# Nanobody Contacts on an NmrA Family Regulator

Target, an NmrA family transcriptional regulator from Pseudomonadota: MLEAMGFGATILRPTYFIDNEAMVKDVVLEHGVYPMPIGSKGVAMVSTRDIAEVAAIQLIRRDTAPTKLPIETINVIGPDTLTGDSAAAIWADVLDRPVVYGGGDPAGFEQNMATFLPRWTAYEMRLMAERYVSDGMIPETGDIERLTAMLGRPLHSYREFVAELVSN

Starting nanobody, numbered sequentially along the chain: DVQLVESGGGLVQPGGSLRLSCAASGDISSFYLMGWYRQAPGKQRELVATILNDGNTRYADSVKGRFTISRDNAKNTVYLQMNSLRPEDTAVYYCNAFRYVGLYRSRDYWGQGTLVTVSS

Computed backbone of the complex, before any changes:
């Protein structure tokens, strides 16, 4: 019966999780540097709370539908298209002190991660960082509008996450 | 465990130059950033300069244009070239290194410091 359940599914395609940004807190606070090598093209970082709520809405919708719904794909993205510079600026504003972008060096990021992660994991993180630097991860037309209509509220912002992270 | 040892401090006249060295006991390419901080008597420790593993540098406004941070990976050493020194630059200078030791865990390493005195 897994095939019938699988063919009636909603496929969620999330982007970079805002929640990963918890890893930058210490270096920003101690050294005034935003260290994530996300480049200048833009990354639409998404809150895991928004992902979870969209998932819950879709599960209820399919459970209560009078007929089997077709397979649907939903991009679950965030409201901010962040560059290294704009992320650093948000940190600076929330902290009321200078924060600068450290630069986009995916190979250096891999090297640092490899000191405590398996080499293949650090390599995969480098490949993801290279994608952000070269291509970005930008919303498709209508993605934000569809998500906000579905949720009945604004998406959680990067600024809200940063403010919550530093208050704890 | 990593040890950082500063050298090159001393007494210098205003307008003079000094070069500080920070030798690390391990491979400096594993650190996300290294830097120099200073602490004058009765004041808080303040950032002077940082260098990231990709070579990007940052300077405090008070030293920009006069100080240059650099590194030599082969010697596991970070340098601070200090030119046009002023009495206000008098402080103990500390080498710092930072890296992640887990996804949400980090560690800073500090040297013992080297004294720089700028006076006539």
């Amino acid at each position: 019966m897994l095939e019938a359940m699988g063919f009636g599914a909603t496929i969620l395609r999330p982007t970079y999780f805002i929640d990963n940004e918890a890893m930058v807190k210490d270096v920003v606070l101690e050294h005034g540097v935003y260290p994530m090598p996300i480049g200048s093209k833009g990354v639409a970082m998404v809150s895991t709370r928004d992902i979870a709520e969209v998932a819950a809405i879709q599960l209820i919708r399919r459970d209560t539908a009078p007929t089997k719904l077709p397979i649907e794909t939903i991009n679950v993205i965030g409201p901010d298209t962040l560059t290294g510079d704009s992320a650093a600026a948000i940190w600076a504003d929330v902290l009321d002190r200078p924060v600068v972008y450290g630069g986009g060096d995916p190979a250096g990021f891999e090297q640092n991660m490899a000191t405590f992660l398996p080499r293949w994991t650090a390599y995969e993180m480098r490949l993801m960082a290279e994608r952000y630097v070269s291509d970005g991860m930008i919303p498709e037309t209508g993605d934000i509008e569809r998500l906000t209509a579905m949720l009945g509220r604004p998406l959680h912002s990067y600024r809200e996450f940063v403010a919550e992270l530093v208050s704890n | 465990d990593v040890q950082l040892v500063e050298s090159g401090g001393g007494l210098v006249q205003p307008g003079g130059s000094l070069r500080l060295s920070c030798a690390a006991s391990g491979d400096i390419s594993s650190f996300y950033l290294m830097g120099w901080y200073r602490q004058a008597p009765g004041k808080q420790r303040e950032l002077v300069a940082t260098i990231l593993n990709d070579g990007n540098t940052r300077y405090a406004d008070s030293v920009k244009g006069r100080f240059t941070i650099s590194r030599d990976n082969a010697k596991n050493t970070v340098y601070l070239q200090m030119n046009s020194l002023r009495p206000e630059d008098t402080a103990v200078y500390y080498c710092n290194a930072f890296r992640y030791v887990g996804l949400y865990r980090s560690r800073d390493y500090w040297g013992q410091g080297t004294l720089v005195t700028v006076s006539s």

Nobody measured binding here: every structure and every effect described below was computed by a structure prediction model.

## Phe116, Gln111 and the His31 to Val100 edge

The first variant changed Gly102 to Leu, in CDR3 of the nanobody. It was predicted to bind far more weakly, so the starting design remained the working design. Gly102 had only brushed the target's Phe116, and with Leu the model no longer settled on a placement for this residue. Glycine has no side chain, so the added bulk was probably hard to fit there.

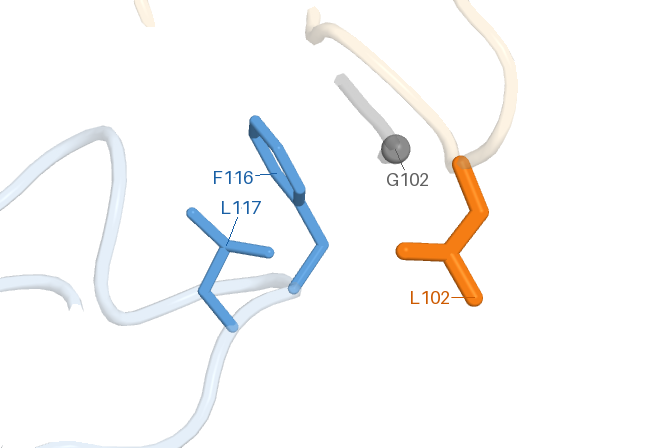
Gly102 to Leu, with the old side chain in gray, the new one in orange and the target's Phe116 and Leu117 in blue. Only one of the repeated predictions is pictured each time, with dashes for its possible hydrogen bonds; the discussion ignores those that don't recur across predictions.

Next came Ser29 to Asn, in CDR1. This change was predicted to be helpful, and it was carried into the working design. Ser29 had lightly touched the target's Gln111; Asn29 touched Gln111 and Gly108, still lightly. Elsewhere, the backbone of binder Tyr100 gained a hydrogen bond to target Asn112, while Ser30, Tyr37 and Asn53 each lost one. Such a mixed exchange does not clearly explain the gain.

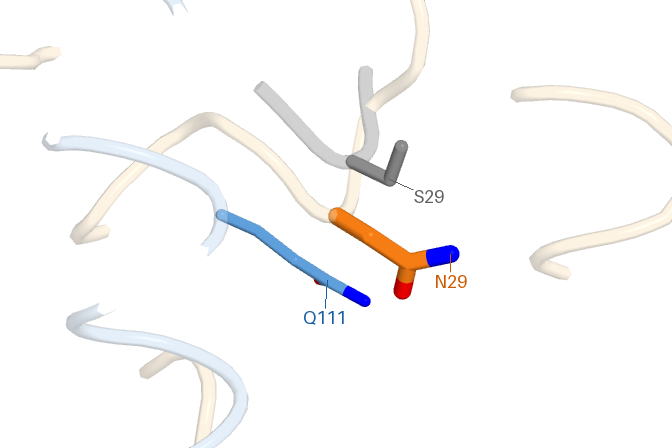
Ser29 to Asn, beside the target's Gln111.

In CDR2, Arg58 was changed to Val. The variant was predicted to bind more weakly and was not kept. The Arg58 side chain had hydrogen-bonded to the backbone of target His31 and rested against target Val100. Val58 kept the second contact but not the first. The whole pose also shifted, and binder Tyr100 lost its contacts with target Met23. The likely reason is that Val cannot form the hydrogen bond that Arg did.

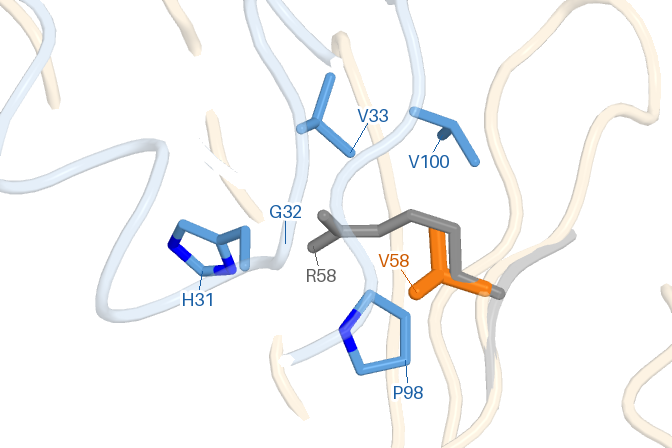
Arg58 to Val, with the old binder laid onto the new pose, near the target's His31, Gly32, Val33 and Val100.

## The CDR3 tip and its surroundings

Val101, next to Gly102 in CDR3, was changed to Met. This was predicted to be very harmful, and the working design stood. Val101 had made only slight contact with target Phe116, yet Met101 had no reliable placement. The longer side chain may not have fitted, though so light a contact does not by itself explain so large a loss.

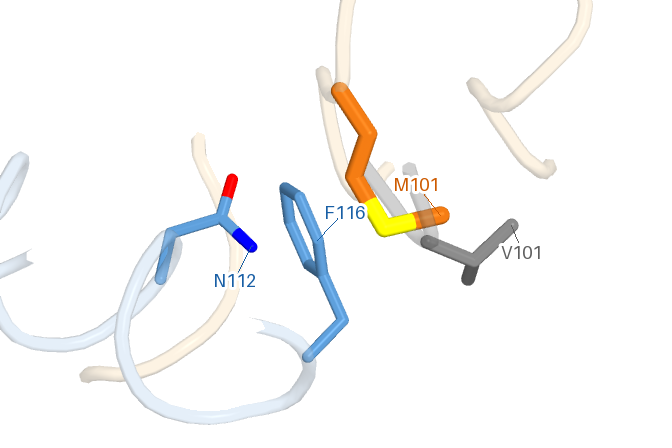
Val101 to Met, with the variant laid onto the earlier design's pose, near the target's Asn112 and Phe116.

Two changes were then made together: Asn29 to Phe in CDR1 and Val101 to Thr in CDR3. The pair was predicted to bind far more weakly and was dropped. Phe29 still grazed target Gln111 but no longer reached Gly108, and Thr101 touched Phe116 as lightly as Val had. Tyr37 and Asn53 regained hydrogen bonds, while the one from Tyr100's backbone to target Asn112 disappeared. The contacts do not show which change did the damage.

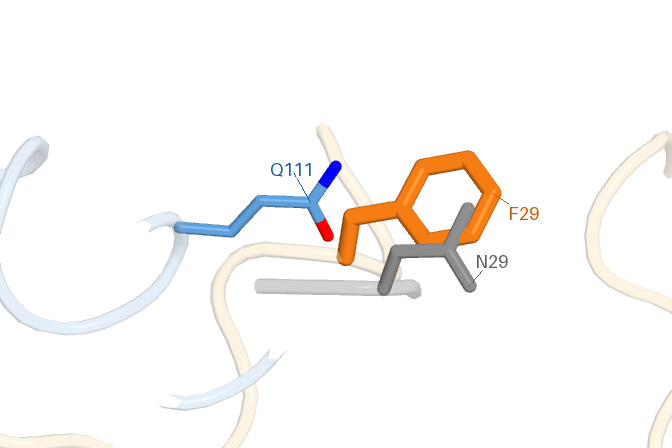
Asn29 to Phe, beside the target's Gln111.

Val101 was changed again, this time to Phe alone. It too was predicted to be very harmful, leaving the working design as it was. The slight contact with target Phe116 gave way to an unsettled placement. As with Met, the larger side chain was probably difficult to accommodate.

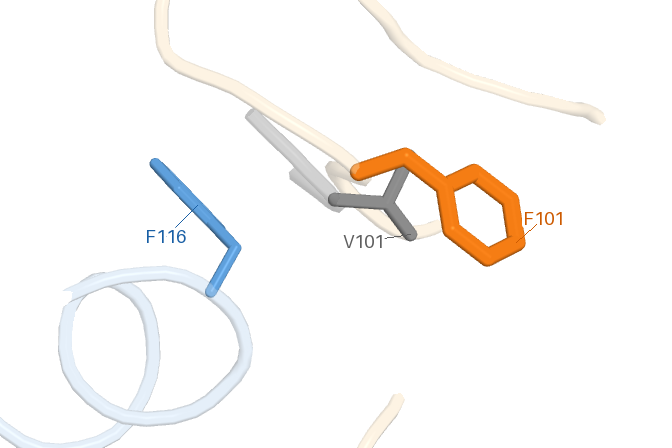
Val101 to Phe, beside the target's Phe116.

Leu103 to Ser followed, also in CDR3. This variant was predicted to bind more weakly, and Leu103 was retained. Leu103 had lain against target Phe116, whereas Ser103 made only glancing contact with Met23, Phe116 and Leu117. A small polar side chain probably offers this greasy patch too little nonpolar surface.

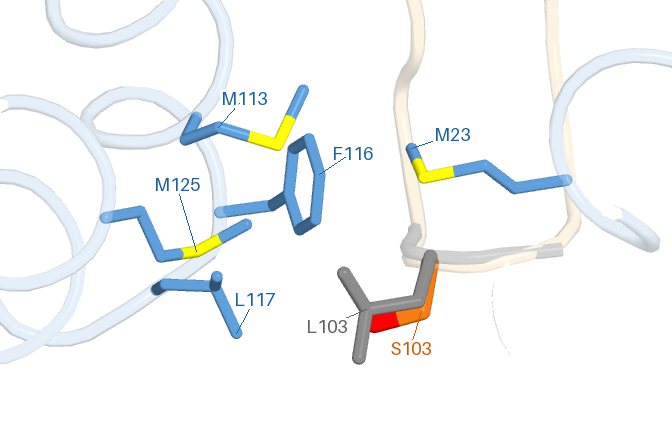
Leu103 to Ser, among the target's Met23, Met113, Phe116, Leu117 and Met125.

The next variant joined Phe98 to Tyr with Leu103 to Pro, both in CDR3. Together they were predicted to be very harmful, and neither was kept. Phe98 had sat against target Val27 and His31, and Leu103 against Phe116; neither replacement found a dependable placement. Tyr adds a polar hydroxyl and Pro stiffens the backbone, so either might be responsible.

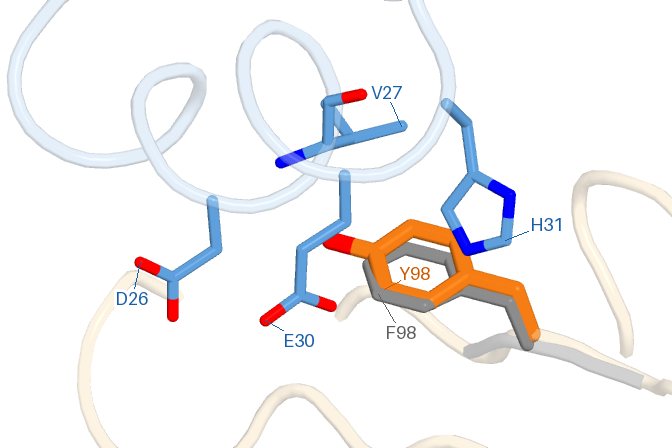
Phe98 to Tyr, with the variant laid onto the earlier design's pose, near the target's Asp26, Val27, Glu30 and His31.

At the neighboring position, Arg99 was changed to Leu. The variant was predicted to bind far more weakly, so Arg99 stayed. It had made light contact with target Asn112 and Thr115, and Leu99 could not be placed with confidence. Losing the positive charge may matter beside these polar residues, but the modest contacts do not account for the size of the effect.

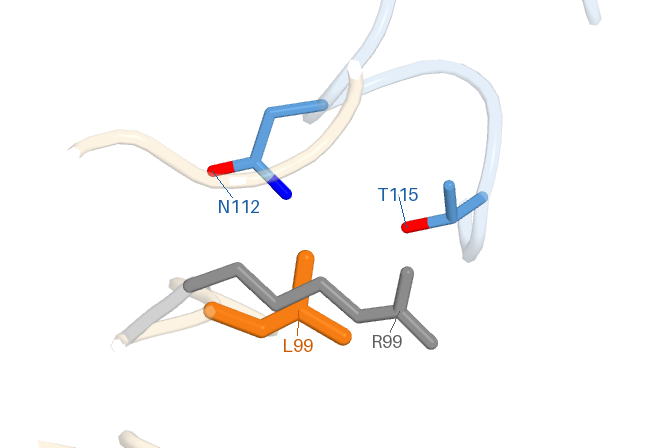
Arg99 to Leu, with the variant laid onto the earlier design's pose, near the target's Asn112 and Thr115.

Gly102 was then changed to Trp. This was predicted to be very harmful, and the glycine remained. Its slight contact with target Phe116 was replaced by an uncertain placement. Trp is larger still than Leu, so crowding is again the likeliest reading.

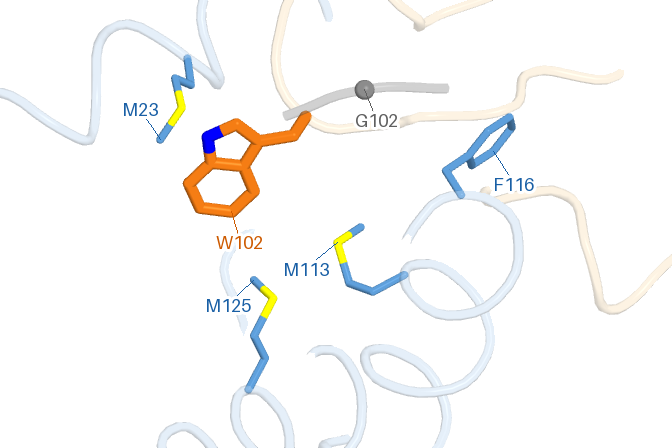
Gly102 to Trp, among the target's Met23, Met113, Phe116 and Met125.

## CDR1 and CDR3 around Asn112

In CDR1, Tyr32 was changed to Met. The variant was predicted to bind more tightly and became the working design. Tyr32 had lain against target Val33 and Pro35, with its side chain hydrogen-bonded to the backbones of Pro35 and Gly102. Met32 gave up all of these and rested on target Asn112 instead. Met is flexible and nonpolar, which may suit this surface, but the contact list alone would not have foretold a gain.

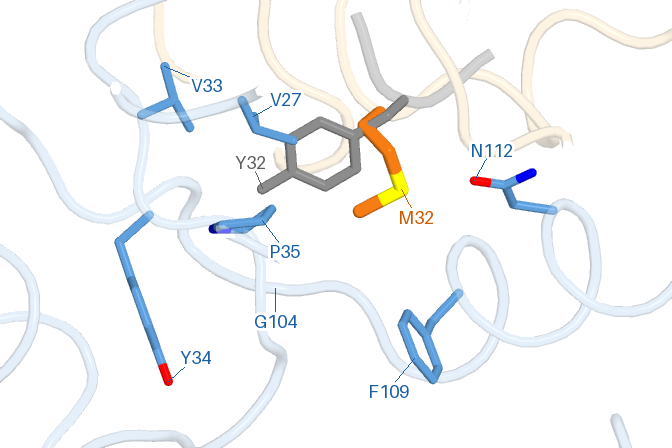
Tyr32 to Met, among the target's Val27, Val33, Pro35, Gly104, Phe109 and Asn112.

Two adjacent CDR3 residues changed next: Arg99 to Asn and Tyr100 to Met. The pair was predicted to be very harmful and was not adopted. Arg99 had sat against target Thr115. The Tyr100 side chain had packed among Met23, Val27, Met113 and Phe116 and hydrogen-bonded to Met23's backbone, while its own backbone bonded to Asn112. Neither new residue had a trustworthy placement. Met lacks Tyr's ring and hydroxyl, but Arg99 was lost too, so the blame cannot be divided.

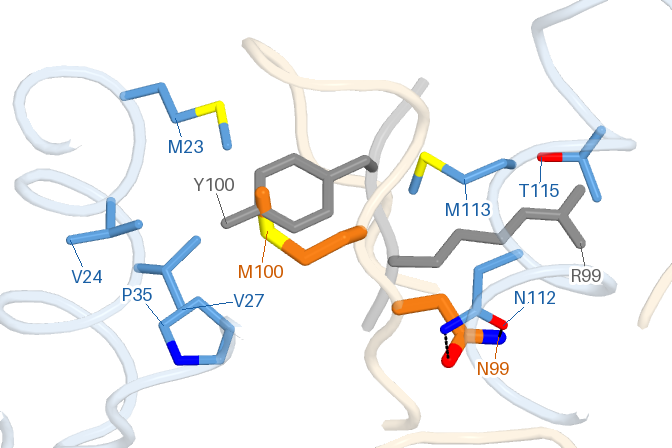
Arg99 to Asn and Tyr100 to Met, among the target's Met23, Val27, Asn112, Met113 and Thr115.

Tyr100 was then changed to Asp by itself. This variant, too, was predicted to bind far more weakly, and Tyr100 was kept. The same broad set of target contacts was in place beforehand, and Asp100 had no settled position. A short, charged side chain probably cannot replace an aromatic one among Met23, Val27, Met113 and Phe116.

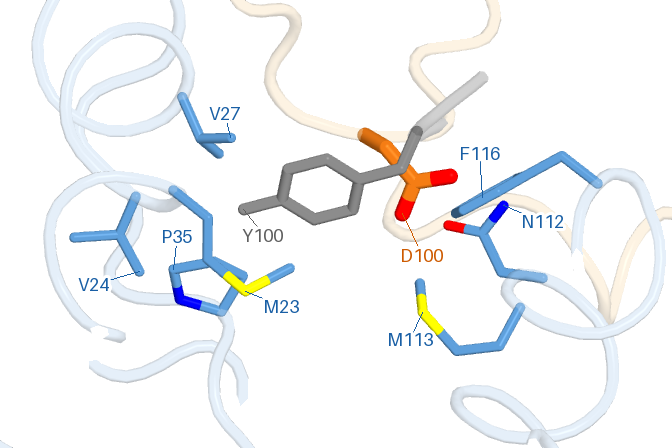
Tyr100 to Asp, with the variant laid onto the earlier design's pose, among the target's Met23, Val27, Pro35, Asn112, Met113 and Phe116.

## The outer contacts, from Val100 to Glu30 and Met23

Back in CDR2, Arg58 was changed to Asp. The change was predicted to be harmful and was discarded. Arg58's hydrogen bond to the backbone of target His31 and its contact with Val100 both vanished, and Asp58 made no steady contact with the target. Asp is shorter and oppositely charged, so it probably could not fill Arg's role.

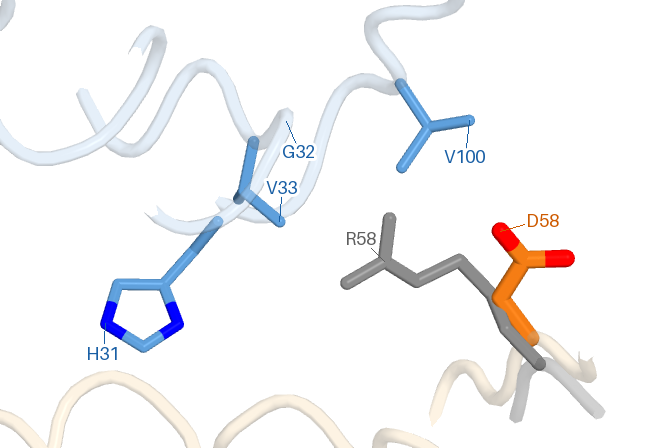
Arg58 to Asp, near the target's His31, Gly32, Val33 and Val100.

Ser30 to Gly in CDR1 was combined with Asn96 to Asp in CDR3. The pair was predicted to be harmless, with no real difference either way, and the working design was left unchanged. Ser30 had rested on target Gln111; Gly30 only skimmed Gly108, Gln111 and Asn112. Residue 96 touched His31 lightly before and after. Binder Tyr100 gained contact with target Pro35, which may have offset the loss at position 30.

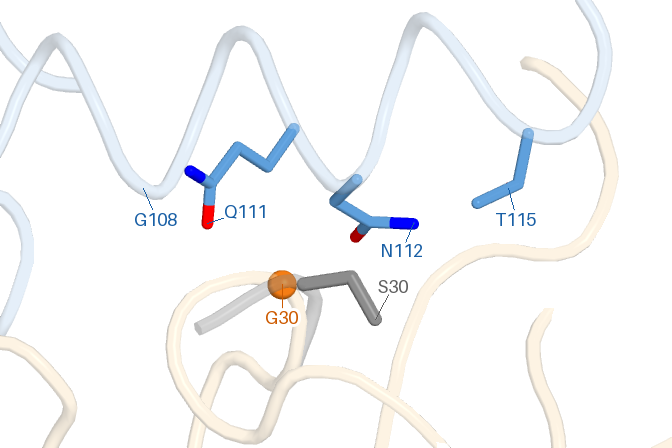
Ser30 to Gly, near the target's Gly108, Gln111, Asn112 and Thr115.

Another CDR3 pair was Ser106 to Thr with Asp108 to Asn. Together they were predicted to be helpful, and both entered the working design. Asp108 had hydrogen-bonded to target His31 but lay close to Glu30, which is also negative; Asn108 hydrogen-bonded to both. Thr106 lightly touched Asp26, Val27 and Glu30, where Ser106 had reached only Asp26. Removing the like charge is a plausible reason for the gain, though the two changes were not separated.

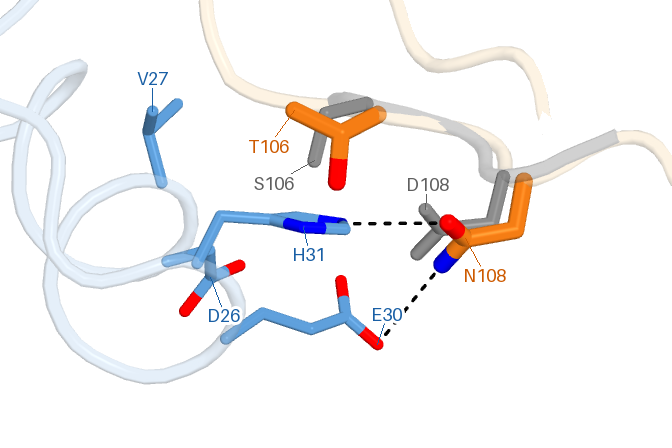
Ser106 to Thr and Asp108 to Asn, among the target's Asp26, Val27, Glu30 and His31.

Tyr104 to Asn, again in CDR3, was predicted to bind more weakly, and Tyr104 was kept. Its side chain had lain against target Ala22 and Met23. Asn104 instead hydrogen-bonded to Met23's backbone, while Asn108 lost its bond to His31. One new hydrogen bond probably did not make up for the lost aromatic surface.

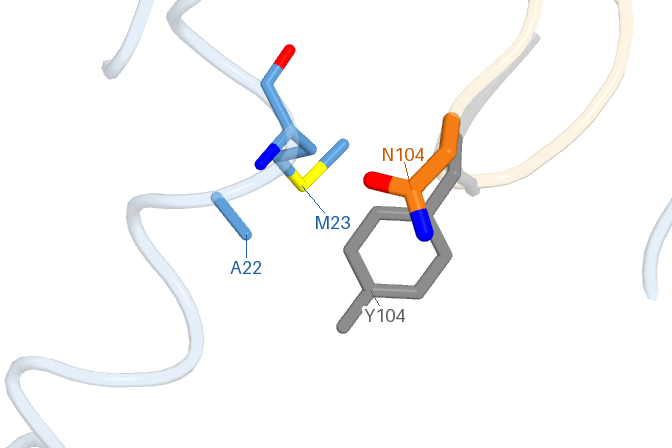
Tyr104 to Asn, beside the target's Ala22 and Met23.

## The complete interface

The best design overall carried Ser29 to Asn, Tyr32 to Met, Ser106 to Thr and Asp108 to Asn, and was predicted to bind far more tightly than the starting nanobody: DVQLVESGGGLVQPGGSLRLSCAASGDINSFMLMGWYRQAPGKQRELVATILNDGNTRYADSVKGRFTISRDNAKNTVYLQMNSLRPEDTAVYYCNAFRYVGLYRTRNYWGQGTLVTVSS

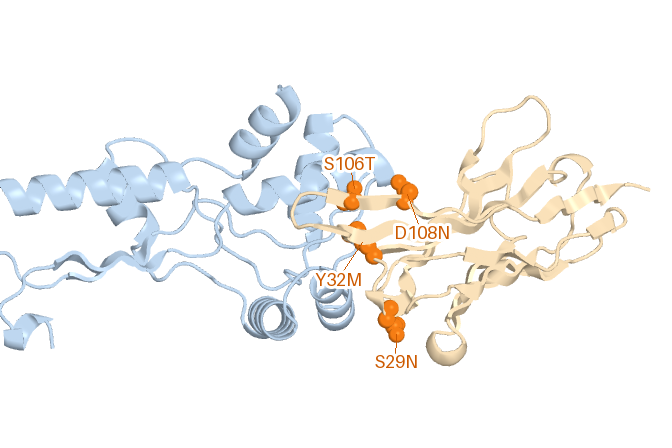
The whole final complex, with the target in pale blue, the binder in pale orange and the side chains that differ from the start as orange spheres.

## What this target wants from a binder

The predictions favored an aromatic Tyr at position 100, set among the target's Met23, Val27, Met113 and Phe116. Asp alone was very harmful there, and Met failed alongside a change at Arg99. Tyr104 against Ala22 and Met23, and Leu103 against Phe116, favored keeping broad nonpolar surface. Phe98 filled a similar role beside Val27 and His31, but was tested only together with Leu103.

Arg suited position 58, where its side chain bonded to His31's backbone; neither Val nor Asp replaced it. Arg99 was also favored, for reasons the contacts leave unclear. In CDR1, Asn29 and Met32 were each predicted to be helpful, while Ser30 to Gly was harmless when paired with Asn96 to Asp.

Beside target Glu30, the predictions favored neutral, hydrogen-bonding Asn108 over Asp, though Thr106 arrived with it and may share the credit. The things to avoid were bulk at Gly102, larger side chains at Val101, and negative charge at positions 58 and 100.